A binder for this site on a MarR family DNA-binding transcriptional regulator from Pseudomonadota has to cover exposed aliphatic and aromatic side chains while accommodating the charged residues and backbone polar groups among them. Excluding water suits the former but is costly for the latter unless they find new partners.

Target sequence: MNTYNPAGTDGDLPQPLAAGEGPARSGRAAEDDIDLLRDSLAYEIKKAQVRSYEVLFGLFGADALSPGRMTALCIIGNQPGINQSALADALRVNRASVVKVIDALQSLGYVERQSIPDDRRSYALAVTPRGREELRRLTALSRRYEDMIAAQLTGRERKTLIRLLAKVAADK

Starting binder sequence: MAKEFLEETLEFLIEIFERMLEKTSNPEKTFEFVHEVALFEFDQATGGDGDDDDVDELEEVYEDAYEKMQKLYEKAKKRRR

This is the structural model for those sequences.
């Protein structure tokens, strides 16, 4: 808040905010209005990610898998037999959320659950033939999807951005 | 903050949702899609834990965003029907 500048005191206030002067509003204005998102790399990355979901929906229409479902399907396809706990870790979501994703994929006929001997709390996950067909469809459209995400970038900018994001991600 | 980061992310998602509603022939599927994104963002903001004290603040952010999405959805249905 602008009046919290005691060292740089604009108006020689004897007691900033200690007087009975109530702030105009107490909601968001009472908190320090921290501009943590201005020029924030993390926020720009998140916004770009969310924007890419709009592109995904536009390309696939009403049959589009949500990003969580699509990612889960890809991971299961690349790692047949992965259990729910490992999938939740890979998606960085809790168990309840991953169960809903798996239920949705199973309802669509894309994924099946198999019991794991001696582990009644986990299931081995595998992609069905119908799910593998969906993965092939996603792969066939992936170039167009990537081009649409990058539509505002020159080819040089696109290559540079990929390289820079890979550097940011490399520290694990 | 995690609260402020989630709040701005969901506000941006809501802006995108409004554009998607203008173009879609299926607003119910559009809402389902965007809602799952919001839930995913909320769950990632909690770190996949779900029992931190900060979770209550994050839940308020999510619920506010849901109300906004619901209002946009209802408005889109009236305009198209």
């Amino acid at each position: 808040m602008n009046t919290y500048n005691p060292a740089g005191t604009d108006g020689d206030l004897p007691q900033p905010l200690a007087a009975g002067e109530g702030p105009a509003r107490s909601g968001r204005a009472a908190e320090d209005d921290i501009d943590l998102l201005r020029d924030s790399l993390a926020y720009e990355i998140k916004k770009a990610q969310v924007r890419s979901y709009e592109v995904l929906f536009g390309l696939f229409g009403a049959d589009a898998l949500s990003p969580g479902r699509m990612t889960a399907l890809c991971i299961i396809g690349n790692q047949p037999g992965i259990n729910q706990s490992a999938l939740a870790d890979a998606l960085r979501v809790n168990r309840a959320s991953v169960v809903k994703v798996i239920d949705a994929l199973q309802s669509l006929g894309y994924v099946e659950r198999q019991s794991i001997p001696d582990d009644r709390r986990s299931y081995a996950l595998a992609v069905t033939p119908r799910g593998r067909e969906e993965l092939r469809r996603l792969t066939a459209l992936s170039r167009r999807y990537e081009d649409m995400i990058a539509a505002q970038l020159t080819g040089r900018e696109r290559k540079t951005l990929i390289r820079l994001l890979a550097k940011v991600a490399a520290d694990k | 903050m995690a609260k402020e980061f989630l709040e701005e992310t969901l506000e941006f998602l809501i802006e995108i949702f409004e554009r998607m509603l203008e173009k879609t022939s299926n607003p119910e599927k559009t809402f389902e899609f965007v809602h799952e994104v919001a839930l995913f963002e909320f769950d990632q903001a909690t770190g996949g834990d779900g029992d931190d004290d900060d979770v209550d603040e994050l839940e308020e952010v999510y619920e506010d965003a849901y109300e906004k999405m619901q209002k946009l959805y209802e408005k889109a249905k009236k305009r198209r029907r």

All structures and effects described here come from computational prediction, not measurement.

The binder's first helix lies along target Y43, K46, V50 and E54. Its second helix covers target Y53, F57 and the segment from A64 to R69, then reaches the loop around V93. This design is the initial baseline, and each variant is compared with the baseline from which it is made.

## Variant 1

I16→H makes predicted binding weaker. In the baseline, this first-helix isoleucine rests against target V50 and E54. A polar imidazole ring may suit that spot poorly, although the variant cannot be placed reliably on the target, so its contacts are unknown.

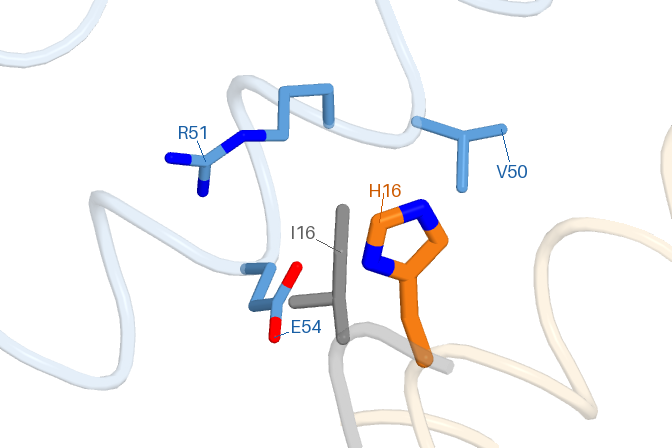
I16→H is shown beside target V50, R51 and E54, with the old side chain gray, the new one orange and target residues blue. In every panel, a dashed line is a polar contact in that particular model; the text follows the consensus of the predictions, so the two can differ.

## Variant 2

I16→Y + V37→N + G48→H is predicted to be very damaging. Before substitution, binder I16 meets target V50 and E54, binder V37 meets target Y53 and P67, and the binder's loop residue G48 grazes target N94. No reliable arrangement emerges afterward. Added bulk at position 16 or an amide against the rings near position 37 could be responsible.

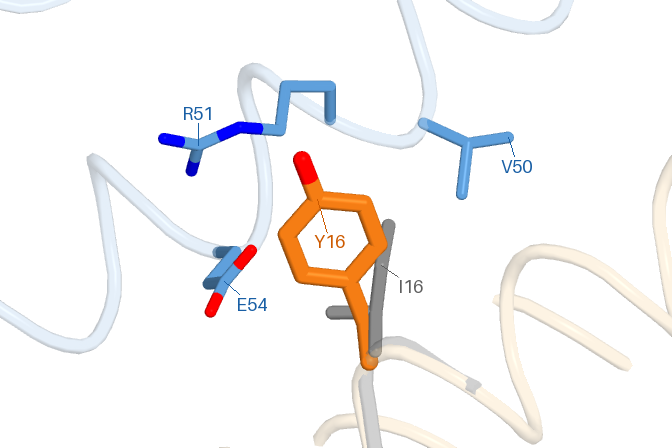
I16→Y is shown near target V50, R51 and E54, with the variant superposed on the baseline pose.

## Variant 3

With T30→A + F33→Y, the modelled interaction gets much stronger. Both positions lie in the second helix, and A30 keeps the threonine's contact with target F57. Binder Y33 retains most of the phenylalanine's packing, against target Y53, F57 and A64 through P67, while its hydroxyl adds a hydrogen bond to the backbone of target Y53. That bond plausibly anchors the ring, although the two effects are not separated. Both substitutions enter the baseline.

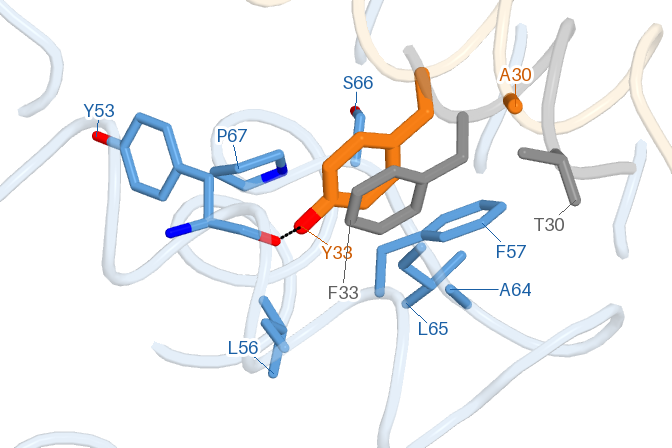
T30→A + F33→Y is shown with target Y53, L56, F57, A64, L65, S66 and P67.

## Variant 4

Y62→W is expected to reduce affinity. Neither ring at this third-helix position makes a persistent contact with the target. The binder shifts, and its D43 stops packing against target N94, but local contacts do not explain the result.

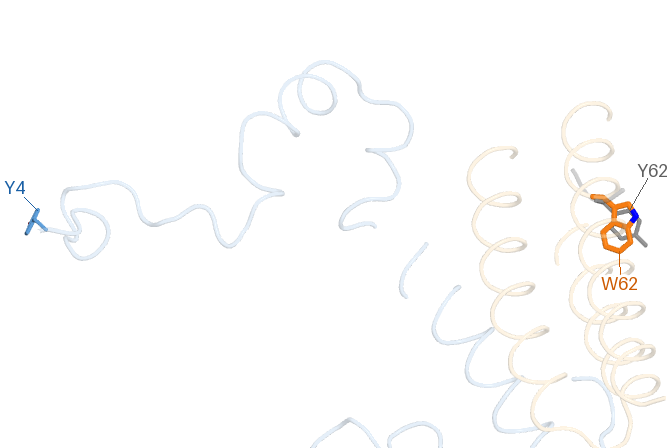
Y62→W is shown with target Y4.

## Variant 5

Predicted binding is much weaker for E32→V + E63→R. Binder E32, in the second helix, forms a salt bridge with target R69, whereas valine only brushes target P14. In the third helix, R63 gains marginal contact with target A19 and G20. The lost charge pair may contribute, but its role is not isolated.

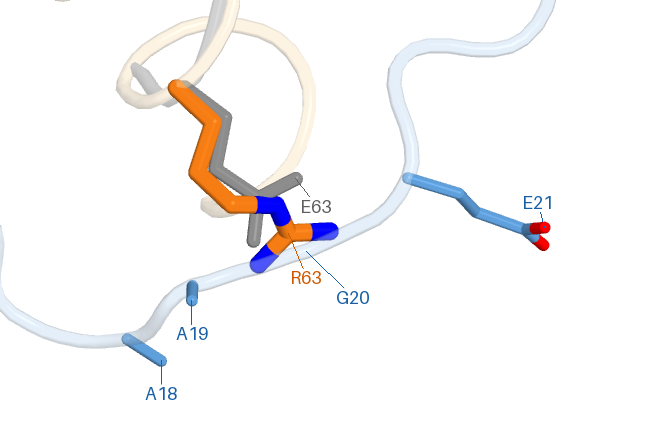
E63→R is shown near target A18, A19, G20 and E21, with the baseline binder superposed on the new pose.

## Variant 6

I16→Y + N26→V is predicted to be very harmful. Tyrosine touches the same target residues as isoleucine (V50, R51 and E54), and V26, in a binder loop, settles against target A62. Elsewhere, binder E8 loses its backbone hydrogen bond with target Y43. A large ring at position 16 may disturb the seating of the first helix, though the loop substitution could also matter.

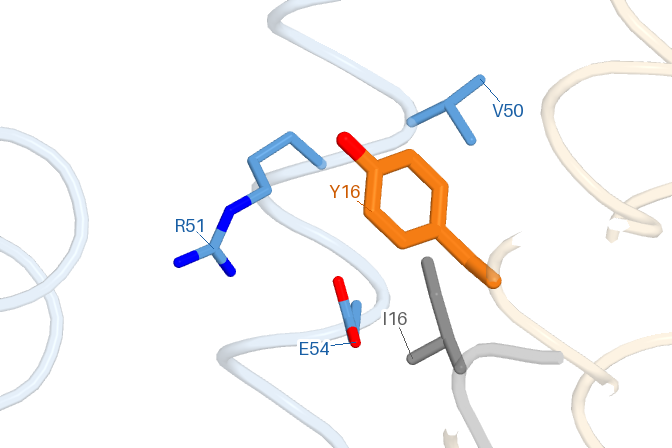
I16→Y is shown against target V50, R51 and E54.

## Variant 7

The modelled interaction gets much weaker with F5→L + E36→R. In the first helix, leucine keeps target A42, Y43 and K46 but no longer reaches L37. In the second, E36 had a hydrogen bond to target S66 and a salt bridge to target R69. Arginine forfeits both and puts a positive charge beside R69, which also loses its bridge to binder E32. Repulsion is a likely contributor.

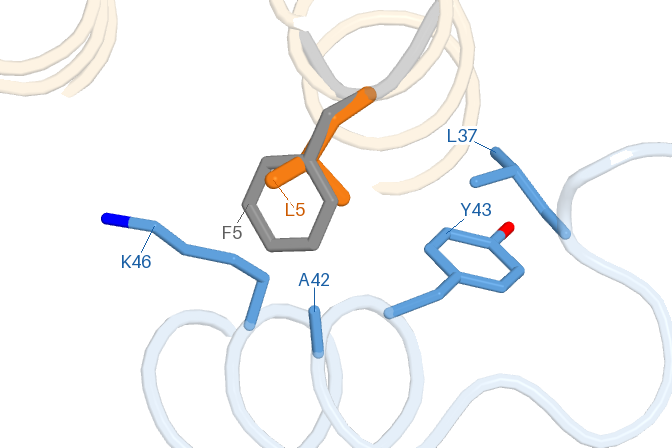
F5→L is shown with target L37, A42, Y43 and K46, with the baseline binder overlaid on the new pose.

## Variant 8

E36→M alone is expected to reduce affinity sharply. Methionine still lies against target S66 and R69, but the hydrogen bond and salt bridge disappear, as does the bridge from binder E32. Because a neutral side chain introduces no charge repulsion, the result suggests that the carboxylate's polar interactions matter in their own right.

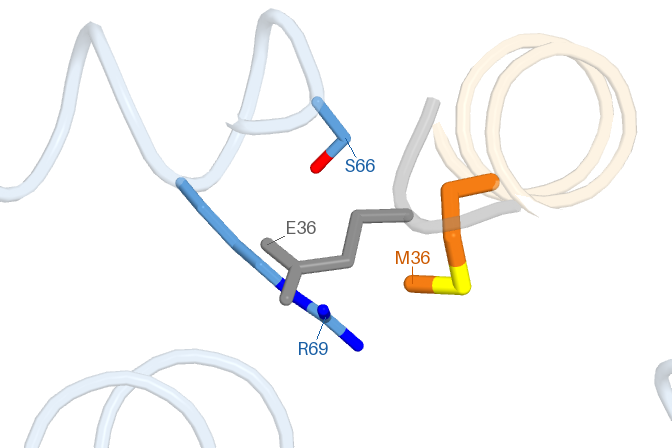
E36→M is shown beside target S66 and R69.

## Variant 9

V37→T + G47→Y + D52→K is predicted to be advantageous. Threonine, close to valine in shape, preserves contact with target Y53 and P67, and position 52 in the third helix remains without a steady partner. In the binder loop, where glycine made no lasting contact, Y47 lies against target R92, V93 and N94 and hydrogen bonds to target D89.

The binder shifts, its T46 gains a backbone hydrogen bond with target N94, and its E32 loses the bridge to target R69, which is thus apparently dispensable here. The added tyrosine surface is a plausible explanation, but is not tested alone. All three substitutions are carried forward.

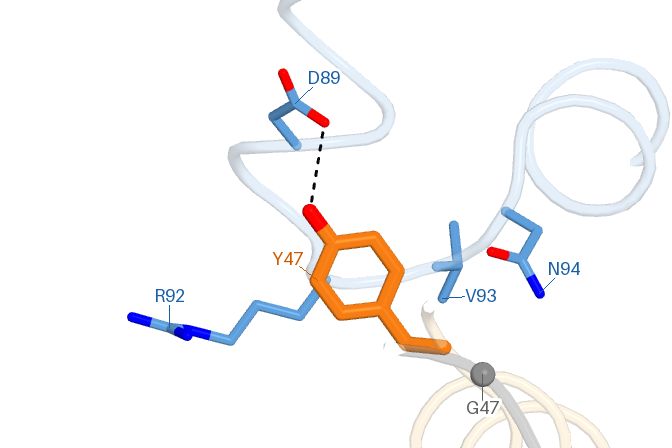
G47→Y is shown with target D89, R92, V93 and N94.

## Variant 10

E8→I makes predicted binding stronger. This first-helix position contacts target L37 and Y43 before and after, and a branched hydrocarbon probably suits those neighbors better than a carboxylate, despite the loss of a backbone hydrogen bond. As the pose adjusts, binder F12 reaches target Y43, binder F5 withdraws from it, and binder E41 gains a hydrogen bond to target Y53. I8 joins the baseline.

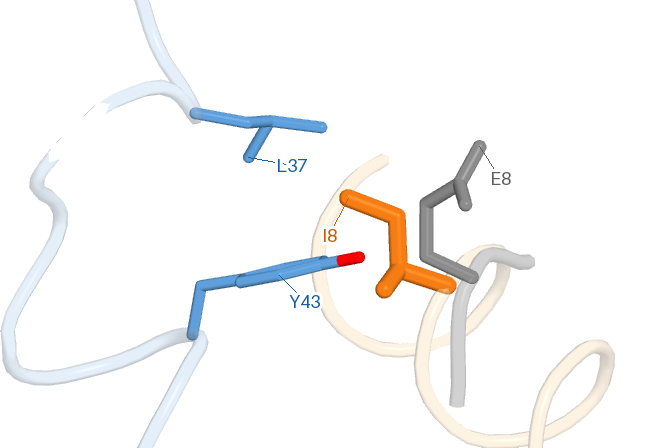
E8→I is shown against target L37 and Y43.

## Variant 11

For I8→L + E32→L + F40→L, the modelled interaction gets weaker. Binder L8 keeps target L37 and Y43 and restores the backbone hydrogen bond, while L32 gives up only a faint contact with target R69. In the second helix, F40 had spanned target G68, L91 and V93, but leucine meets P67 instead. Losing the ring's reach may matter, although the binder also moves as a whole.

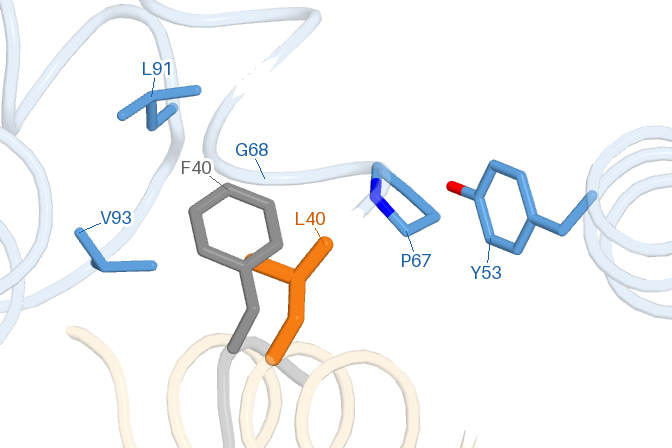
F40→L is shown with target Y53, P67, G68, L91 and V93.

## Variant 12

Y33→M + Q44→S + E59→M is predicted to be highly damaging. Binder M33 lacks the tyrosine's hydrogen bond and its packing against target Y53 and P67. Serine at position 44, shorter than glutamine, loses the hydrogen bond to the backbone of target L91. A new contact between third-helix M59 and target L17 apparently cannot offset these losses along the second helix.

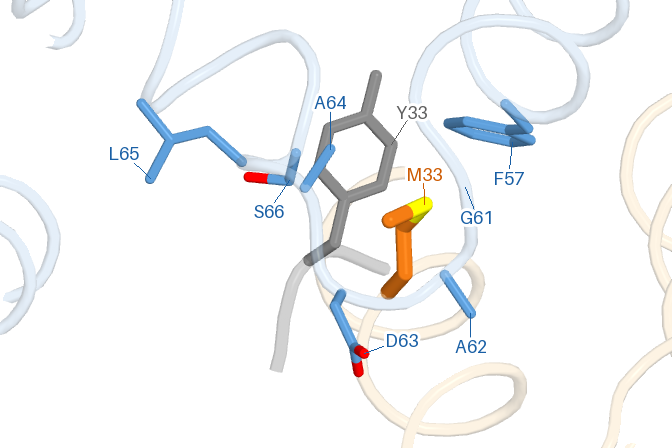
Y33→M is shown with target F57 and G61 through S66.

## Variant 13

A30→N + E32→Q + E67→N is expected to reduce affinity. Binder N30 still touches target F57, while Q32 and third-helix N67 have no consistent partners. The pose changes, and binder Y33 loses its packing against target Y53. A larger, polar residue at position 30 may fit poorly against the phenyl ring, but the removal of two negative charges could also contribute.

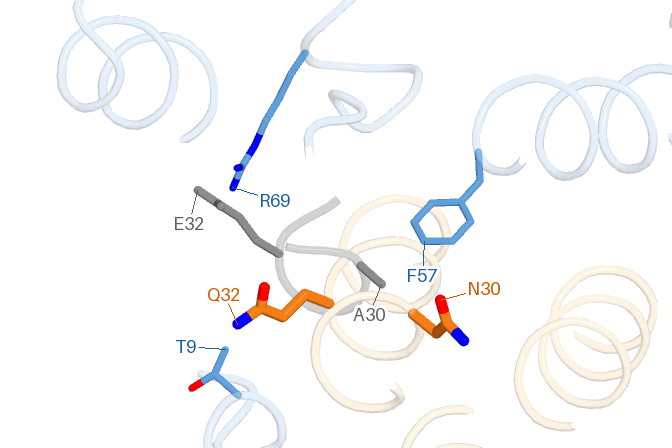
A30→N + E32→Q is shown with target T9, F57 and R69.

## Variant 14

I16→A is predicted to be tolerated, with essentially no change. Alanine keeps target E54 but loses V50 and Y53. Binder M20 picks up contact with target E54, and binder E41 loses its hydrogen bond to target Y53. Given the histidine and tyrosine variants, position 16 seems to accept a smaller side chain more readily than a ring. The baseline retains I16.

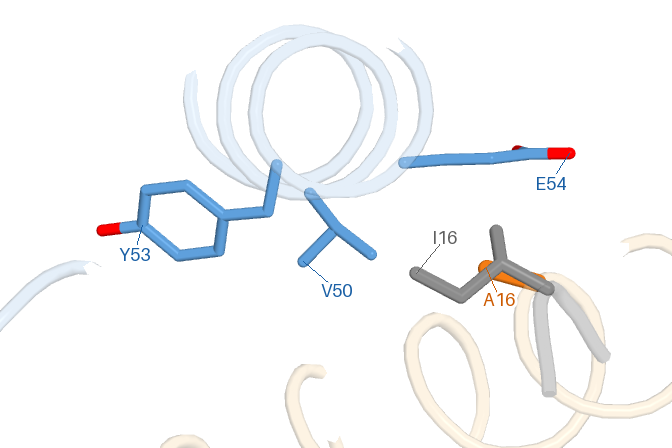
I16→A is shown beside target V50, Y53 and E54.

## Variant 15

With M20→R + E32→Q + E36→W, predicted binding is far weaker. The modelled complex is too uncertain to assign new contacts. Arginine introduces charge where binder M20 lay against target F57, and tryptophan removes the carboxylate that engaged target S66 and R69. The latter change is consistent with the predicted cost of E36→M alone.

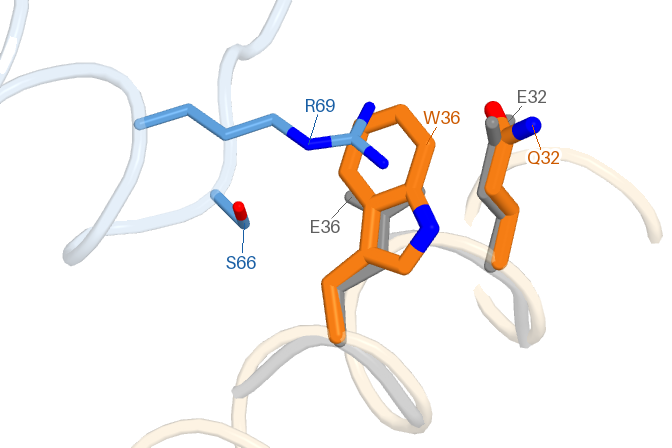
E32→Q + E36→W is shown near target S66 and R69, with the variant superposed on the baseline pose.

## Variant 16

T9→W + T37→Y + E41→V is predicted to be severely harmful. In the baseline, binder T9 touches target K46, binder T37 fits against target Y53 and P67, and binder E41 makes a salt bridge with target K46 and a hydrogen bond with target Y53. The variant has no dependable pose. Crowding by two large rings and loss of the charge pair are both possible causes.

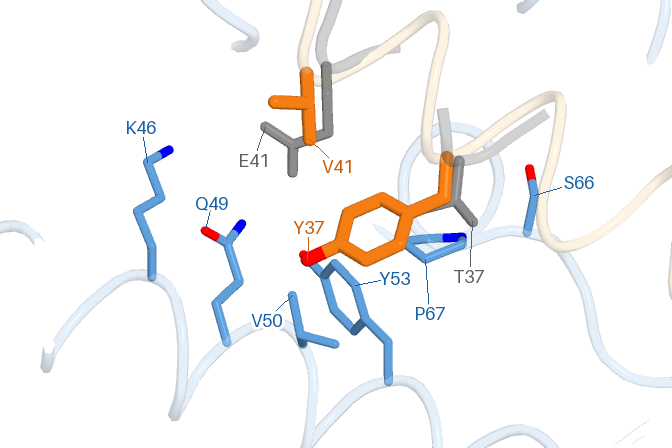
T37→Y + E41→V is shown with target K46, Q49, V50, Y53, S66 and P67.

## Final design and site preferences

The best design is variant 10, which carries E8→I + T30→A + F33→Y + V37→T + G47→Y + D52→K. Its predicted binding is much stronger than that of the starting design, and its interface is modelled with confidence.

Final binder sequence: MAKEFLEITLEFLIEIFERMLEKTSNPEKAFEYVHETALFEFDQATYGDGDKDDVDELEEVYEDAYEKMQKLYEKAKKRRR

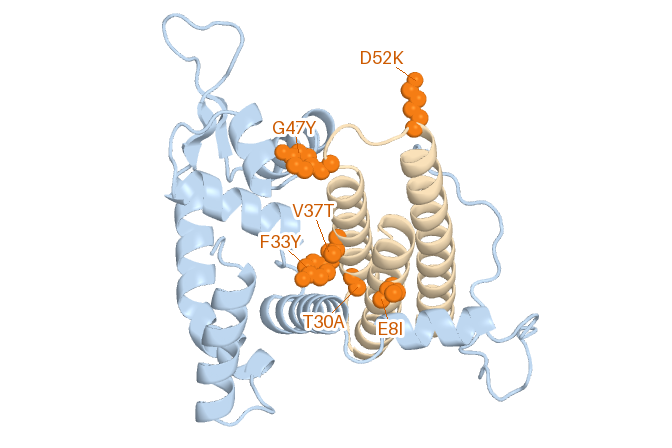
The final complex is shown with the target pale blue, the binder pale orange and side chains that differ from the start as orange spheres.

The predictions favor nonpolar packing supported by well-placed polar groups. Single substitutions give the clearest evidence: glutamate at binder position 36 to engage target S66 and R69, and hydrophobic isoleucine at position 8 against target L37 and Y43. Combined substitutions suggest tyrosine at binder positions 33 and 47, where it both packs and hydrogen bonds, and compact residues at 30 and 37, facing target F57 and Y53 respectively. More tentatively, they support keeping the binder's aromatic F40, its acidic E41 opposite target K46, and its Q44 within reach of the target L91 backbone.

The predictions disfavor neutral or positive replacements for binder E36 and rings at position 16, where isoleucine or alanine suffices. On the less direct evidence of combined substitutions, large aromatics at binder positions 9 and 37 and removal of the ring at 33 are also best avoided.